The starting design is an antibody Fv modelled against a Bacillales toxin of the RelE/ParE family. It lies across the toxin's helices and reaches over to its N-terminal strand. Every structure and binding outcome here comes from prediction, with nothing measured in a lab.

Target: MVKIKWSLPAVKDLEEKCTYIAQDSNEYARMFAQRIIETIESVAVFPLSGRVAPEMKNETIGEKIYSNYRIIYQINNENIEIVRIIHNARELSKLDQ

Starting design: VH: EVQLQESGAELMKPGASVKISCKATGYTSVVYKMEWIKQRPGHSLEWIGEIIIGLGWTYYNEKVKGKVTFTADASSNTAYMQLSSLTSEDSAVYYCARLTASSDYWGQGTTLTVSS VL: DIELTQSPATLSVTPGDSVSLSCRASQSLNNYLHWYQQKSHESPRLLIKYASTLNSGIPSRFSGSGSGTDFTLSINSVETEDFGVYFCQQNFGFVPTFGGGTKLDIK

Structure prediction before any mutation:
Amino acid sequence: MVKIKWSLPAVKDLEEKCTYIAQDSNEYARMFAQRIIETIESVAVFPLSGRVAPEMKNETIGEKIYSNYRIIYQINNENIEIVRIIHNARELSKLDQ
Amino acid sequence: EVQLQESGAELMKPGASVKISCKATGYTSVVYKMEWIKQRPGHSLEWIGEIIIGLGWTYYNEKVKGKVTFTADASSNTAYMQLSSLTSEDSAVYYCARLTASSDYWGQGTTLTVSS
Amino acid sequence: DIELTQSPATLSVTPGDSVSLSCRASQSLNNYLHWYQQKSHESPRLLIKYASTLNSGIPSRFSGSGSGTDFTLSINSVETEDFGVYFCQQNFGFVPTFGGGTKLDIK
């Protein structure tokens, strides 16, 4: 399992999504966080198991889908870095900032 | 390789409090889940709850709410579980665990004995 | 909470026998059912994840099947190191729960 790094925007993305869900249900927020973390950890076992993010056209930037969310990650020599966690229809070009 | 090292066995009196530590080595992420699991002798495993390191987010089994508090120190990669107002029902082995999609990592267990 | 009922409570077998252990859930889990082994004085270890996926490093004599409410752990040709207690665990509901365990004893 390669090491997992989290960018600050990705940590904030997870916090914001979990906080939003928790307004309705703390239990569902916990389940969401659990499923996202599980999905990210599965990528660390098989970094090439995701697909190239279509709008980035860069083979070292992958994505994995969970529910209505895209987990965007960068493949490095000794780790993966979680770049963002965004809603499925959102374009990556707005995230480079 | 990830390893989880728990604090040593504890012999406590009723009414006391105890804090069990779980130090992670070998692999670290900024965000990860640490679970705590109780096992009384000859009984099954009982999920106590979890802390999401990096977020500070805790969730407790309702059956232990008010008994248990999770904390963590990210700089030392150490998670803590505090049990308060100990009774004989708290006598058990307590595990910390990291359960991932690919593998499972367990502490060696901390035996807590509460006797008068 | 989702209740998991394991049967039998104890299963006595001779090395070389093939066995099946049952786990029944009080509601559908889809495939969010996992199997653990615990030997005496040891921490649990994951055998099967998501009902049927063999965990890395686990011998192929172990297999899992089932979905929904009825799940089975199978051990083909039990070996002496397989004796211990087996637990099913669900993380479909809000509170993860474990079954009561099946003790696999040498006959």
């Amino acid at each position: 399992m390669v090491k997992i790094k989290w960018s600050l925007p990705a940590v904030k993305d997870l916090e914001e999504k979990c906080t939003y869900i928790a307004q309705d249900s703390n239990e569902y927020a916990r389940m969401f966080a659990q499923r996202i973390i599980e999905t990210i950890e599965s990528v660390a076992v098989f970094p090439l198991s995701g697909r190239v993010a279509p709008e980035m056209k860069n083979e070292t930037i992958g994505e994995k889908i969970y529910s209505n969310y895209r987990i965007i990650y960068q493949i490095n020599n000794e780790n993966i870095e979680i770049v963002r966690i965004i809603h499925n229809a959102r374009e990556l070009s707005k995230l480079d900032q | 390789e990830v390893q989880l090292q728990e604090s040593g066995a504890e012999l406590m009196k009723p009414g006391a409090s105890v804090k069990i530590s779980c130090k992670a080595t070998g692999y670290t992420s900024v965000v990860y889940k640490m679970e705590w699991i109780k096992q009384r002798p000859g009984h099954s495993l009982e999920w106590i709850g979890e802390i999401i390191i990096g977020l500070g987010w805790t969730y407790y089994n309702e059956k232990v709410k008010g008994k248990v508090t999770f904390t963590a120190d990210a700089s030392s990669n150490t998670a803590y579980m505090q049990l308060s107002s100990l009774t004989s029902e708290d006598s058990a082995v307590y595990y910390c665990a990291r359960l991932t999609a690919s593998s499972d990592y367990w502490g060696q267990g901390t035996t807590l004995t509460v006797s008068s | 909470d989702i209740e998991l009922t394991q049967s039998p409570a104890t299963l006595s077998v001779t090395p070389g026998d093939s066995v099946s252990l049952s786990c029944r859930a009080s509601q559908s889990l889809n495939n969010y059912l996992h199997w653990y082994q615990q030997k005496s004085h040891e921490s649990p270890r994951l055998l099967i994840k998501y009902a049927s996926t063999l965990n890395s490093g686990i011998p192929s004599r172990f297999s899992g099947s089932g979905s929904g409410t009825d799940f089975t752990l199978s051990i083909n040709s039990v070996e002496t190191e397989d004796f211990g207690v087996y637990f099913c665990q669900q993380n479909f509901g809000f509170v993860p729960t474990f079954g009561g365990g099946t003790k696999l004893d040498i006959k």

Numbering is sequential along each chain. Antibody residues are marked VH or VL, and unmarked ones belong to the toxin.

CDR-H1 sits against W6, CDR-H2 covers L14, C18 and I37, and CDR-H3 meets E41 and V45. VH W47, VH E50, VH Y59 and VL F94 surround R30, while the light chain also reaches R35 and E38. Each candidate is compared with the reference, the best design so far.

## VH 33 and 59

What does VH K33T/Y59E do? The lysine grazes Q34, and the tyrosine rests against R30.

Predicted affinity falls sharply, and no reliable pose emerges. Glutamate could pair with arginine in principle, but it may be a poor substitute for a ring lying against it.

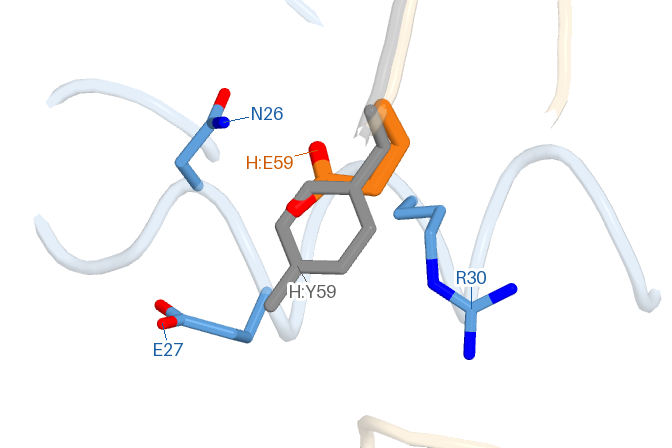
VH Y59E laid onto the reference pose near N26, E27 and R30, with the old side chain gray, the new one orange and target residues blue. In every panel, a dashed line is a polar contact in that particular model; the description keeps to bonds found in a majority of the models.

## CDR-H3 and VL 94

How does VH R98K/T100N with VL F94N fare? VH R98 forms a salt bridge with E41, which VH T100 also touches. VL F94 lies against E27, Y28 and M31, and its backbone hydrogen-bonds to R30.

Predicted binding is reduced, with the pose uncertain. Lysine keeps the charge but has less reach, and asparagine lacks phenylalanine's broad nonpolar face. Either could matter.

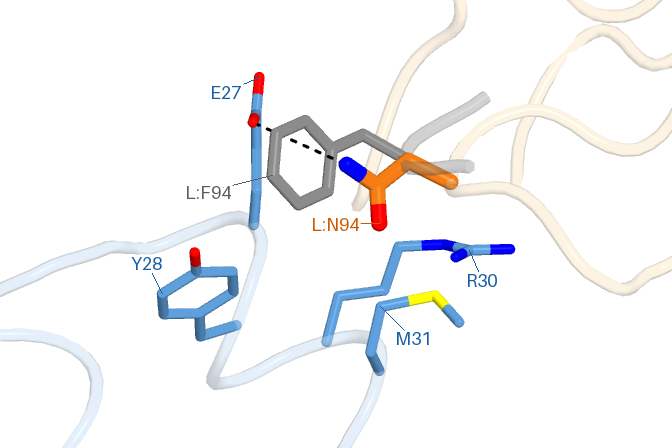
VL F94N with E27, Y28, R30 and M31.

## Two VH loops and VL 94

What about VH Y27W/G54L with VL F94L? VH Y27 brushes I4, VH G54 has no lasting contact, and VL F94 covers the patch around M31.

Predicted affinity falls, and the complex cannot be placed with confidence. Leucine may cover less of that patch, though the bulkier VH residues could also be responsible.

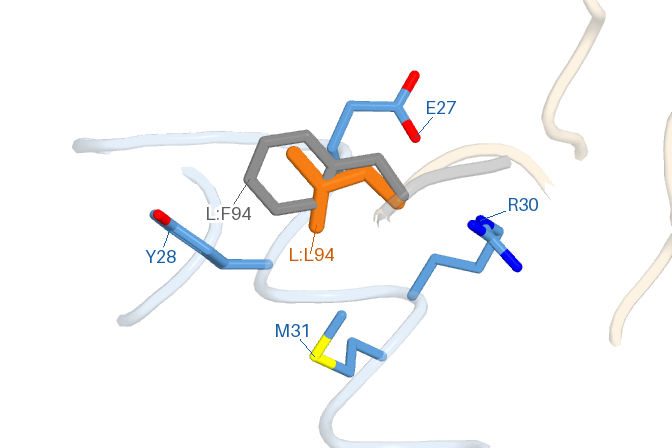
VL F94L beside E27, Y28, R30 and M31.

## Aliphatic side chains

Can VH Y59L with VL F94V stand in for the rings on R30 and the neighboring E27, Y28 and M31?

The candidate has reduced predicted binding and no dependable pose. Both positions stay hydrophobic, so size or flatness probably matters at one or both.

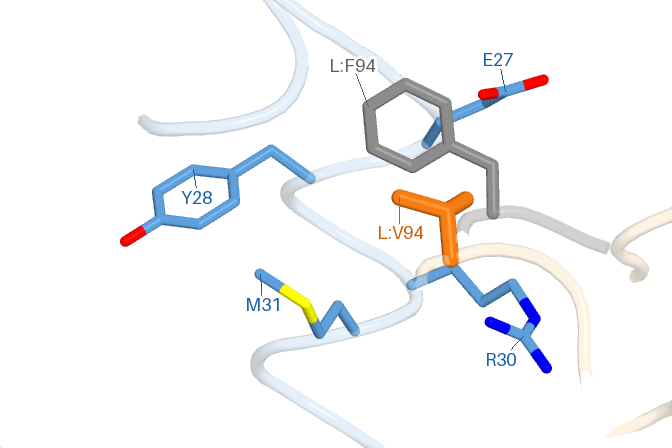
VL F94V near E27, Y28, R30 and M31.

## VH 50, 98 and 99

What follows from VH E50K/R98V/L99H? VH E50 pairs with R30 and VH R98 with E41, while VH L99 makes no consistent contact.

Predicted affinity falls steeply, leaving the pose unresolved. The mutations remove the partner charge from both salt bridges and put a positive one beside R30, a plausible combined cause.

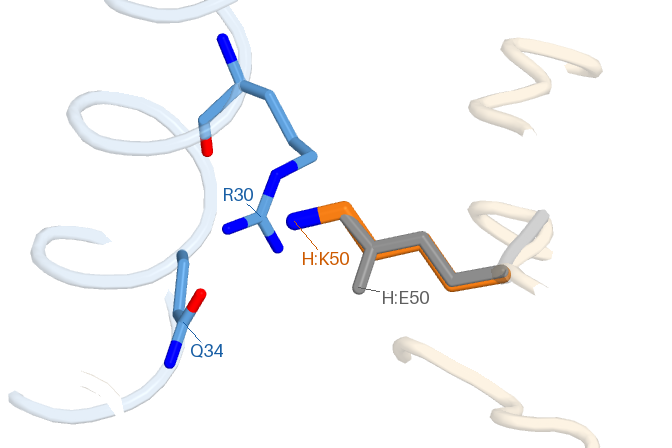
VH E50K laid onto the reference pose, with R30 and Q34.

## VL 93

What happens with VL G93F, where the glycine only skims R30 and M31?

Predicted binding is reduced, and no trustworthy pose remains. This mutation comes alone, suggesting that CDR-L3 needs either the space or the backbone freedom that glycine provides here.

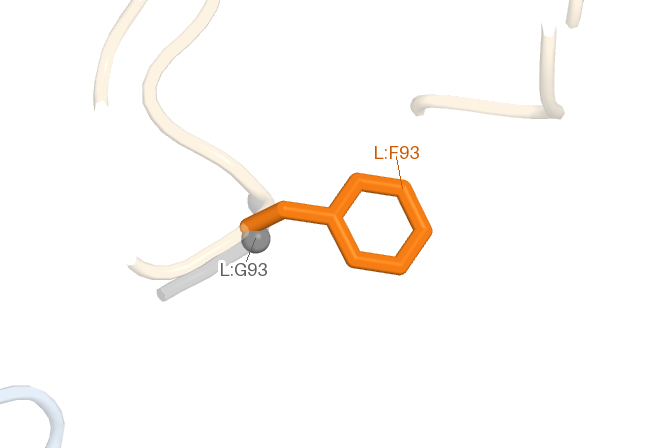
VL G93F, with no target residue close enough to draw.

## VL 92

And the reverse swap next door, VL F92G? This phenylalanine makes only glancing contact with M31 and R35.

Predicted affinity rises, and the candidate becomes the reference. Glycine keeps the same faint contacts. Elsewhere, VH W57 reaches T19 and VH K33 hydrogen-bonds to Q34, although it also nears the positive R30 and VL N91 loses its bond to E38. Removing a ring that contributed little may let the Fv settle differently.

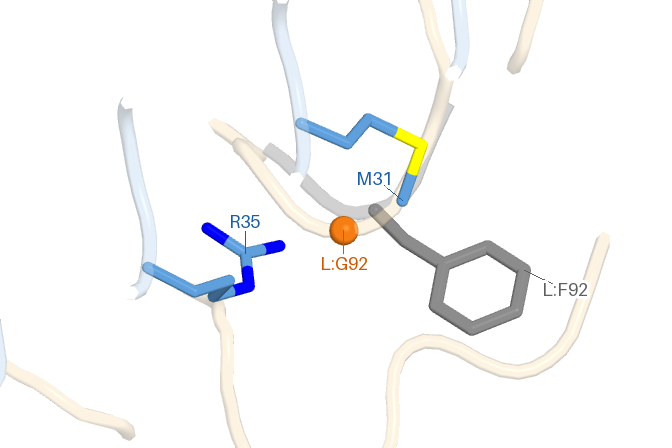
VL F92G with M31 and R35.

## VH 31 and 99

How does the new reference respond to VH V31W/L99H? The valine sits against W6, and the leucine just reaches E41.

Predicted binding is greatly reduced, without a credible pose. Tryptophan may crowd W6, but VH L99H has now featured in two steep declines and could contribute.

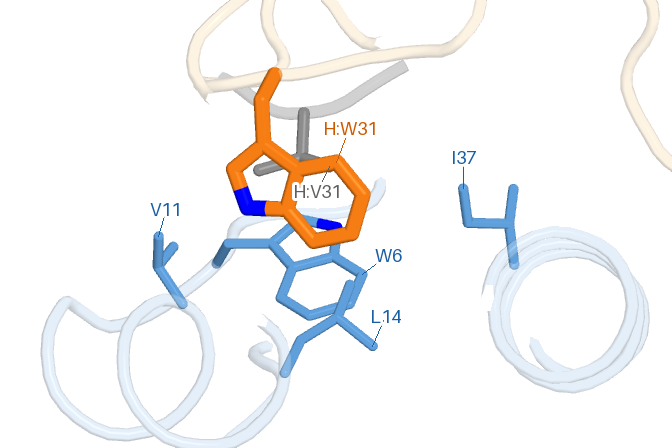
VH V31W among W6, V11, L14 and I37.

## VH 59

What does VH Y59L do by itself? The tyrosine now contacts both N26 and R30.

Predicted affinity falls a long way, and the pose becomes uncertain. This isolates the position. With glutamate also appearing in a weaker candidate, the likely requirement is a broad ring against the arginine.

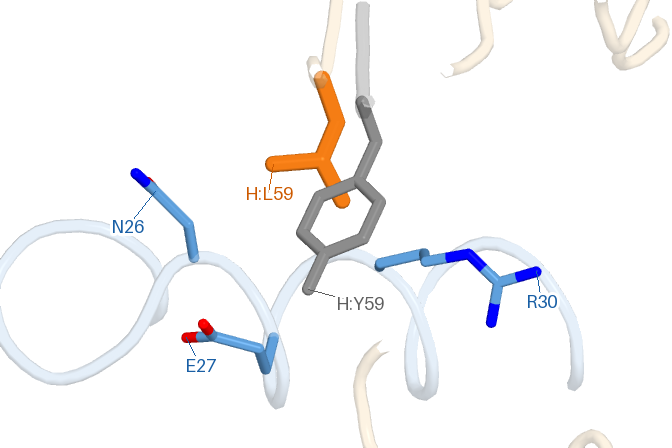
VH Y59L near N26, E27 and R30.

## VH 55 and 99

What comes of VH L55T/L99V? The first leucine lies on L14, and the second grazes E41.

Predicted binding is essentially unchanged, so the reference stays. Threonine touches L14 and E15, and valine still grazes E41. VH W57 gains A29 while VH K33 loses its bond to Q34. Both sites seem to accept smaller residues.

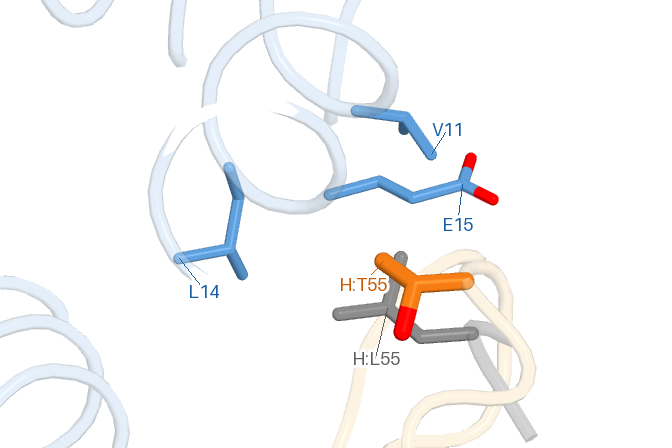
VH L55T with V11, L14 and E15.

## VL 92 again

What if VL G92D puts an acid where glycine skims M31 and R35?

Predicted affinity holds about level, and the glycine is kept. Aspartate forms no salt bridge with R35, while CDR-H3 gains hydrogen bonds to E41 and loses contact with S42. The earlier gain therefore probably came from shedding phenylalanine, with no special need for glycine.

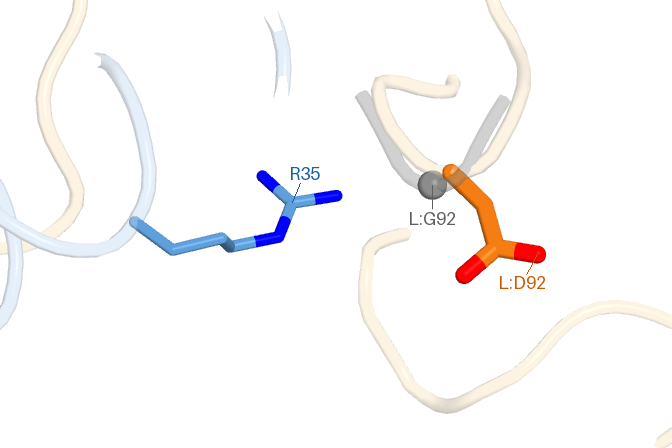
VL G92D beside R35.

## VH 100 and VL 32

What about VH T100L with VL Y32R? The threonine rests on E41 and the tyrosine on R35.

Predicted binding is improved, and both mutations join the reference. Leucine spans I37 and E41. Arginine stays against R35 despite their like charges and forms a salt bridge with E38, to which VL N91 regains its hydrogen bond while losing one to R30. Extra nonpolar contact and the new charge pair could each help.

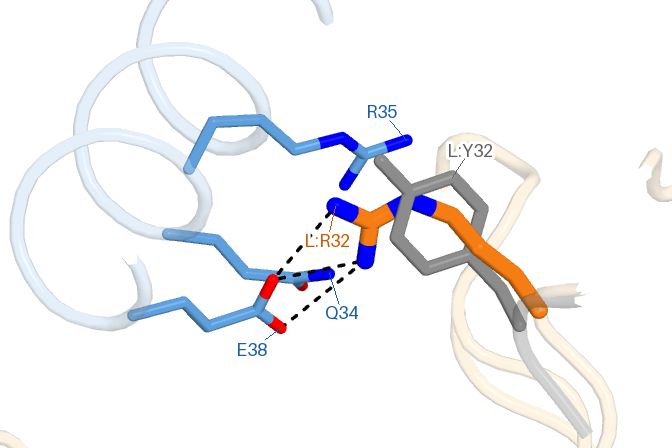
VL Y32R with Q34, R35 and E38.

## CDR-H2 aromatics

How does VH L55W/W57F perform? The leucine touches L14, and the tryptophan spreads over C18, T19 and A22.

Predicted affinity falls heavily. The new tryptophan covers L14, E15 and C18, but phenylalanine leaves the old patch for R30. VH L100 also loses E41, and VL N91 its bond to E38. Moving the bulk along the loop may unseat the wider interface.

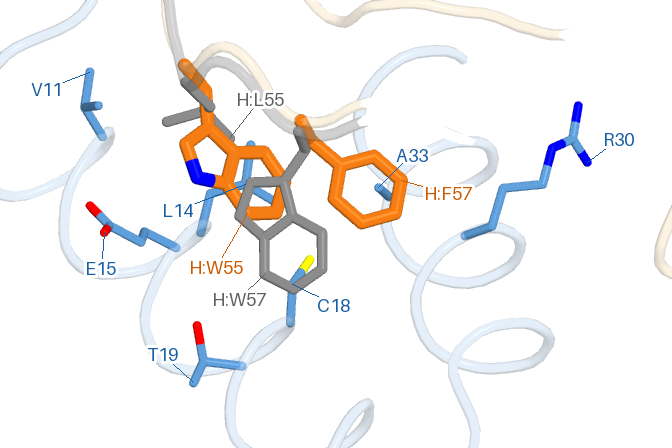
VH L55W/W57F among V11, L14, E15, C18, T19, R30 and A33.

## VH 29 and 102

What does VH S29T/S102E change? VH S29 touches I4 and hydrogen-bonds to W6, while VH S102 sits loosely near M1, E41 and V45.

Predicted binding is about the same, and neither mutation is kept. Threonine preserves serine's contacts and glutamate stays peripheral, which may explain the tolerance even though VH T28 loses a backbone bond to I4 and VH V30 leaves W6.

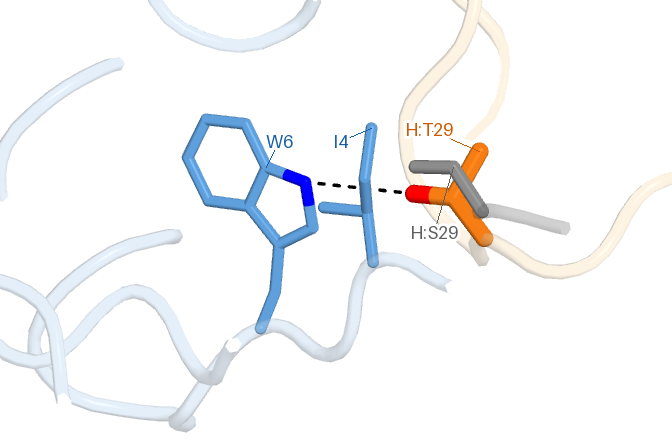
VH S29T with I4 and W6.

## VH 57, VH 101 and VL 91

Where does VH W57F/A101P with VL N91D lead? VH W57 covers C18, T19 and A22, and VH A101 has no stable contact. VL N91 hydrogen-bonds to E38 and, through backbone contacts, to Q34 and R35.

Predicted affinity falls. Phenylalanine retains only C18, proline meets E38, and aspartate keeps only the R35 bond. The smaller ring and an acid near E38 are both plausible costs.

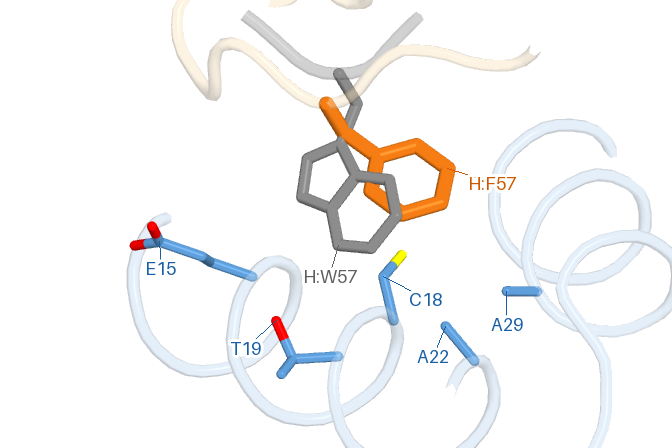
VH W57F near E15, C18, T19, A22 and A29.

## CDR-H1 and VL 95

What happens with VH S29P/V30P and VL V95I? The serine contacts I4 and hydrogen-bonds to W6, VH V30 leans on W6, and VL V95 has no regular partner.

Predicted affinity rises, and all three enter the reference. Both prolines meet I4, VH P30 also touches W6, and isoleucine brushes R30. The serine's hydrogen bond is gone, but VH Y27 takes over from VH T28, lying on K3 and bonding to the I4 backbone. The prolines may hold the loop in a shape suited to the strand, though their share is not isolated.

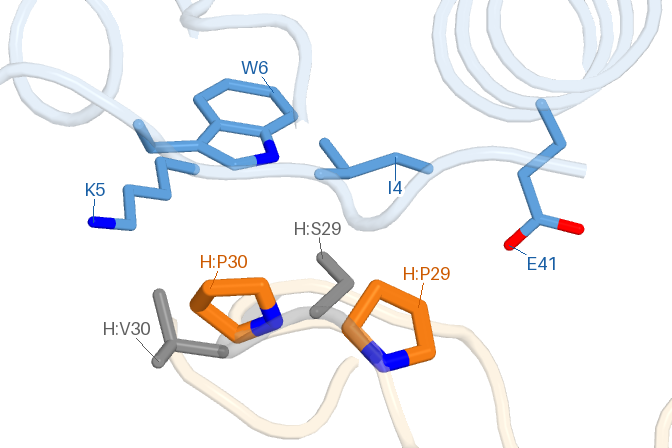
VH S29P/V30P with I4, K5, W6 and E41.

## VH 27, VH 50 and VL 93

How does VH Y27D/E50M with VL G93Y fare? VH Y27 engages K3 and the I4 backbone, VH E50 pairs with R30, and VL G93 skims R30 and M31.

Predicted binding is reduced. Aspartate keeps K3 but loses the hydrogen bond, and methionine touches R30 without a salt bridge. The new tyrosine only grazes M31, while VL F94 loses Y28 and M31. Any of these could hurt, and the last fits the earlier trouble with a ring at VL 93.

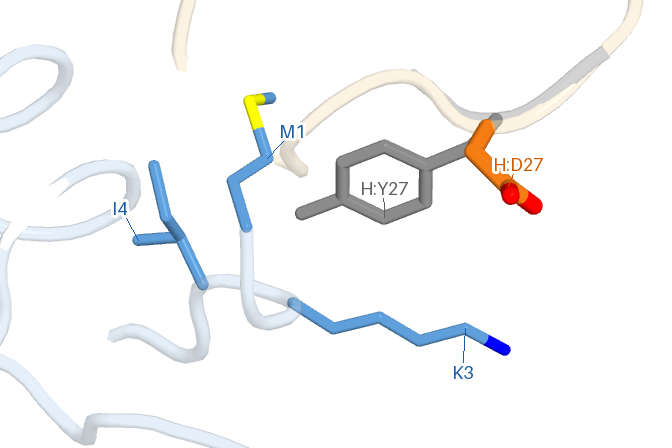
VH Y27D beside M1, K3 and I4.

## What this target wants

The best design carries VH S29P/V30P/T100L and VL Y32R/F92G/V95I. Its predicted binding is greatly improved over the start, with a confidently modelled interface.

Final design: VH: EVQLQESGAELMKPGASVKISCKATGYTPPVYKMEWIKQRPGHSLEWIGEIIIGLGWTYYNEKVKGKVTFTADASSNTAYMQLSSLTSEDSAVYYCARLLASSDYWGQGTTLTVSS VL: DIELTQSPATLSVTPGDSVSLSCRASQSLNNRLHWYQQKSHESPRLLIKYASTLNSGIPSRFSGSGSGTDFTLSINSVETEDFGVYFCQQNGGFIPTFGGGTKLDIK

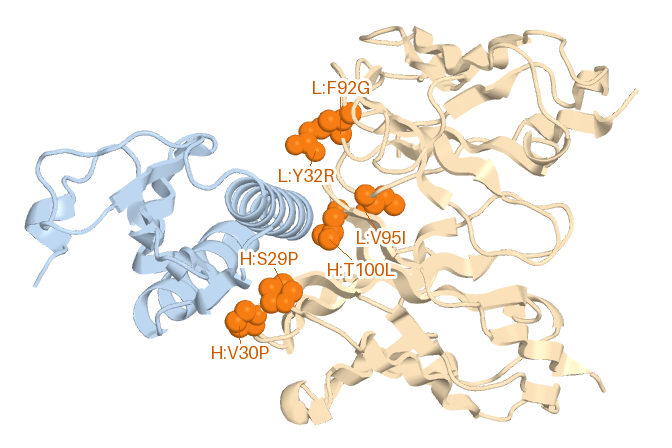
The final complex, with the target pale blue, the binder pale orange and side chains that differ from the start as orange spheres.

The predictions favor enclosing R30 with aromatics at VH 47 and VH 59 and an acid at VH 50. They also favor arginines at VH 98 and VL 32 facing E41 and E38, with leucine at VH 100. Phenylalanine at VL 94 suits the E27, Y28 and M31 patch, tryptophan at VH 57 suits C18, and compact nonpolar residues at VH 29 to 31, including the prolines, suit I4 and W6.

The clearest changes to avoid are replacing VH Y59 with leucine and placing phenylalanine at VL 92 or VL 93. Shrinking VL F94 or VH W57, removing salt bridges, and putting tryptophan at VH 31 or VH 55 also accompany weaker predicted binding, though only in combination with other mutations.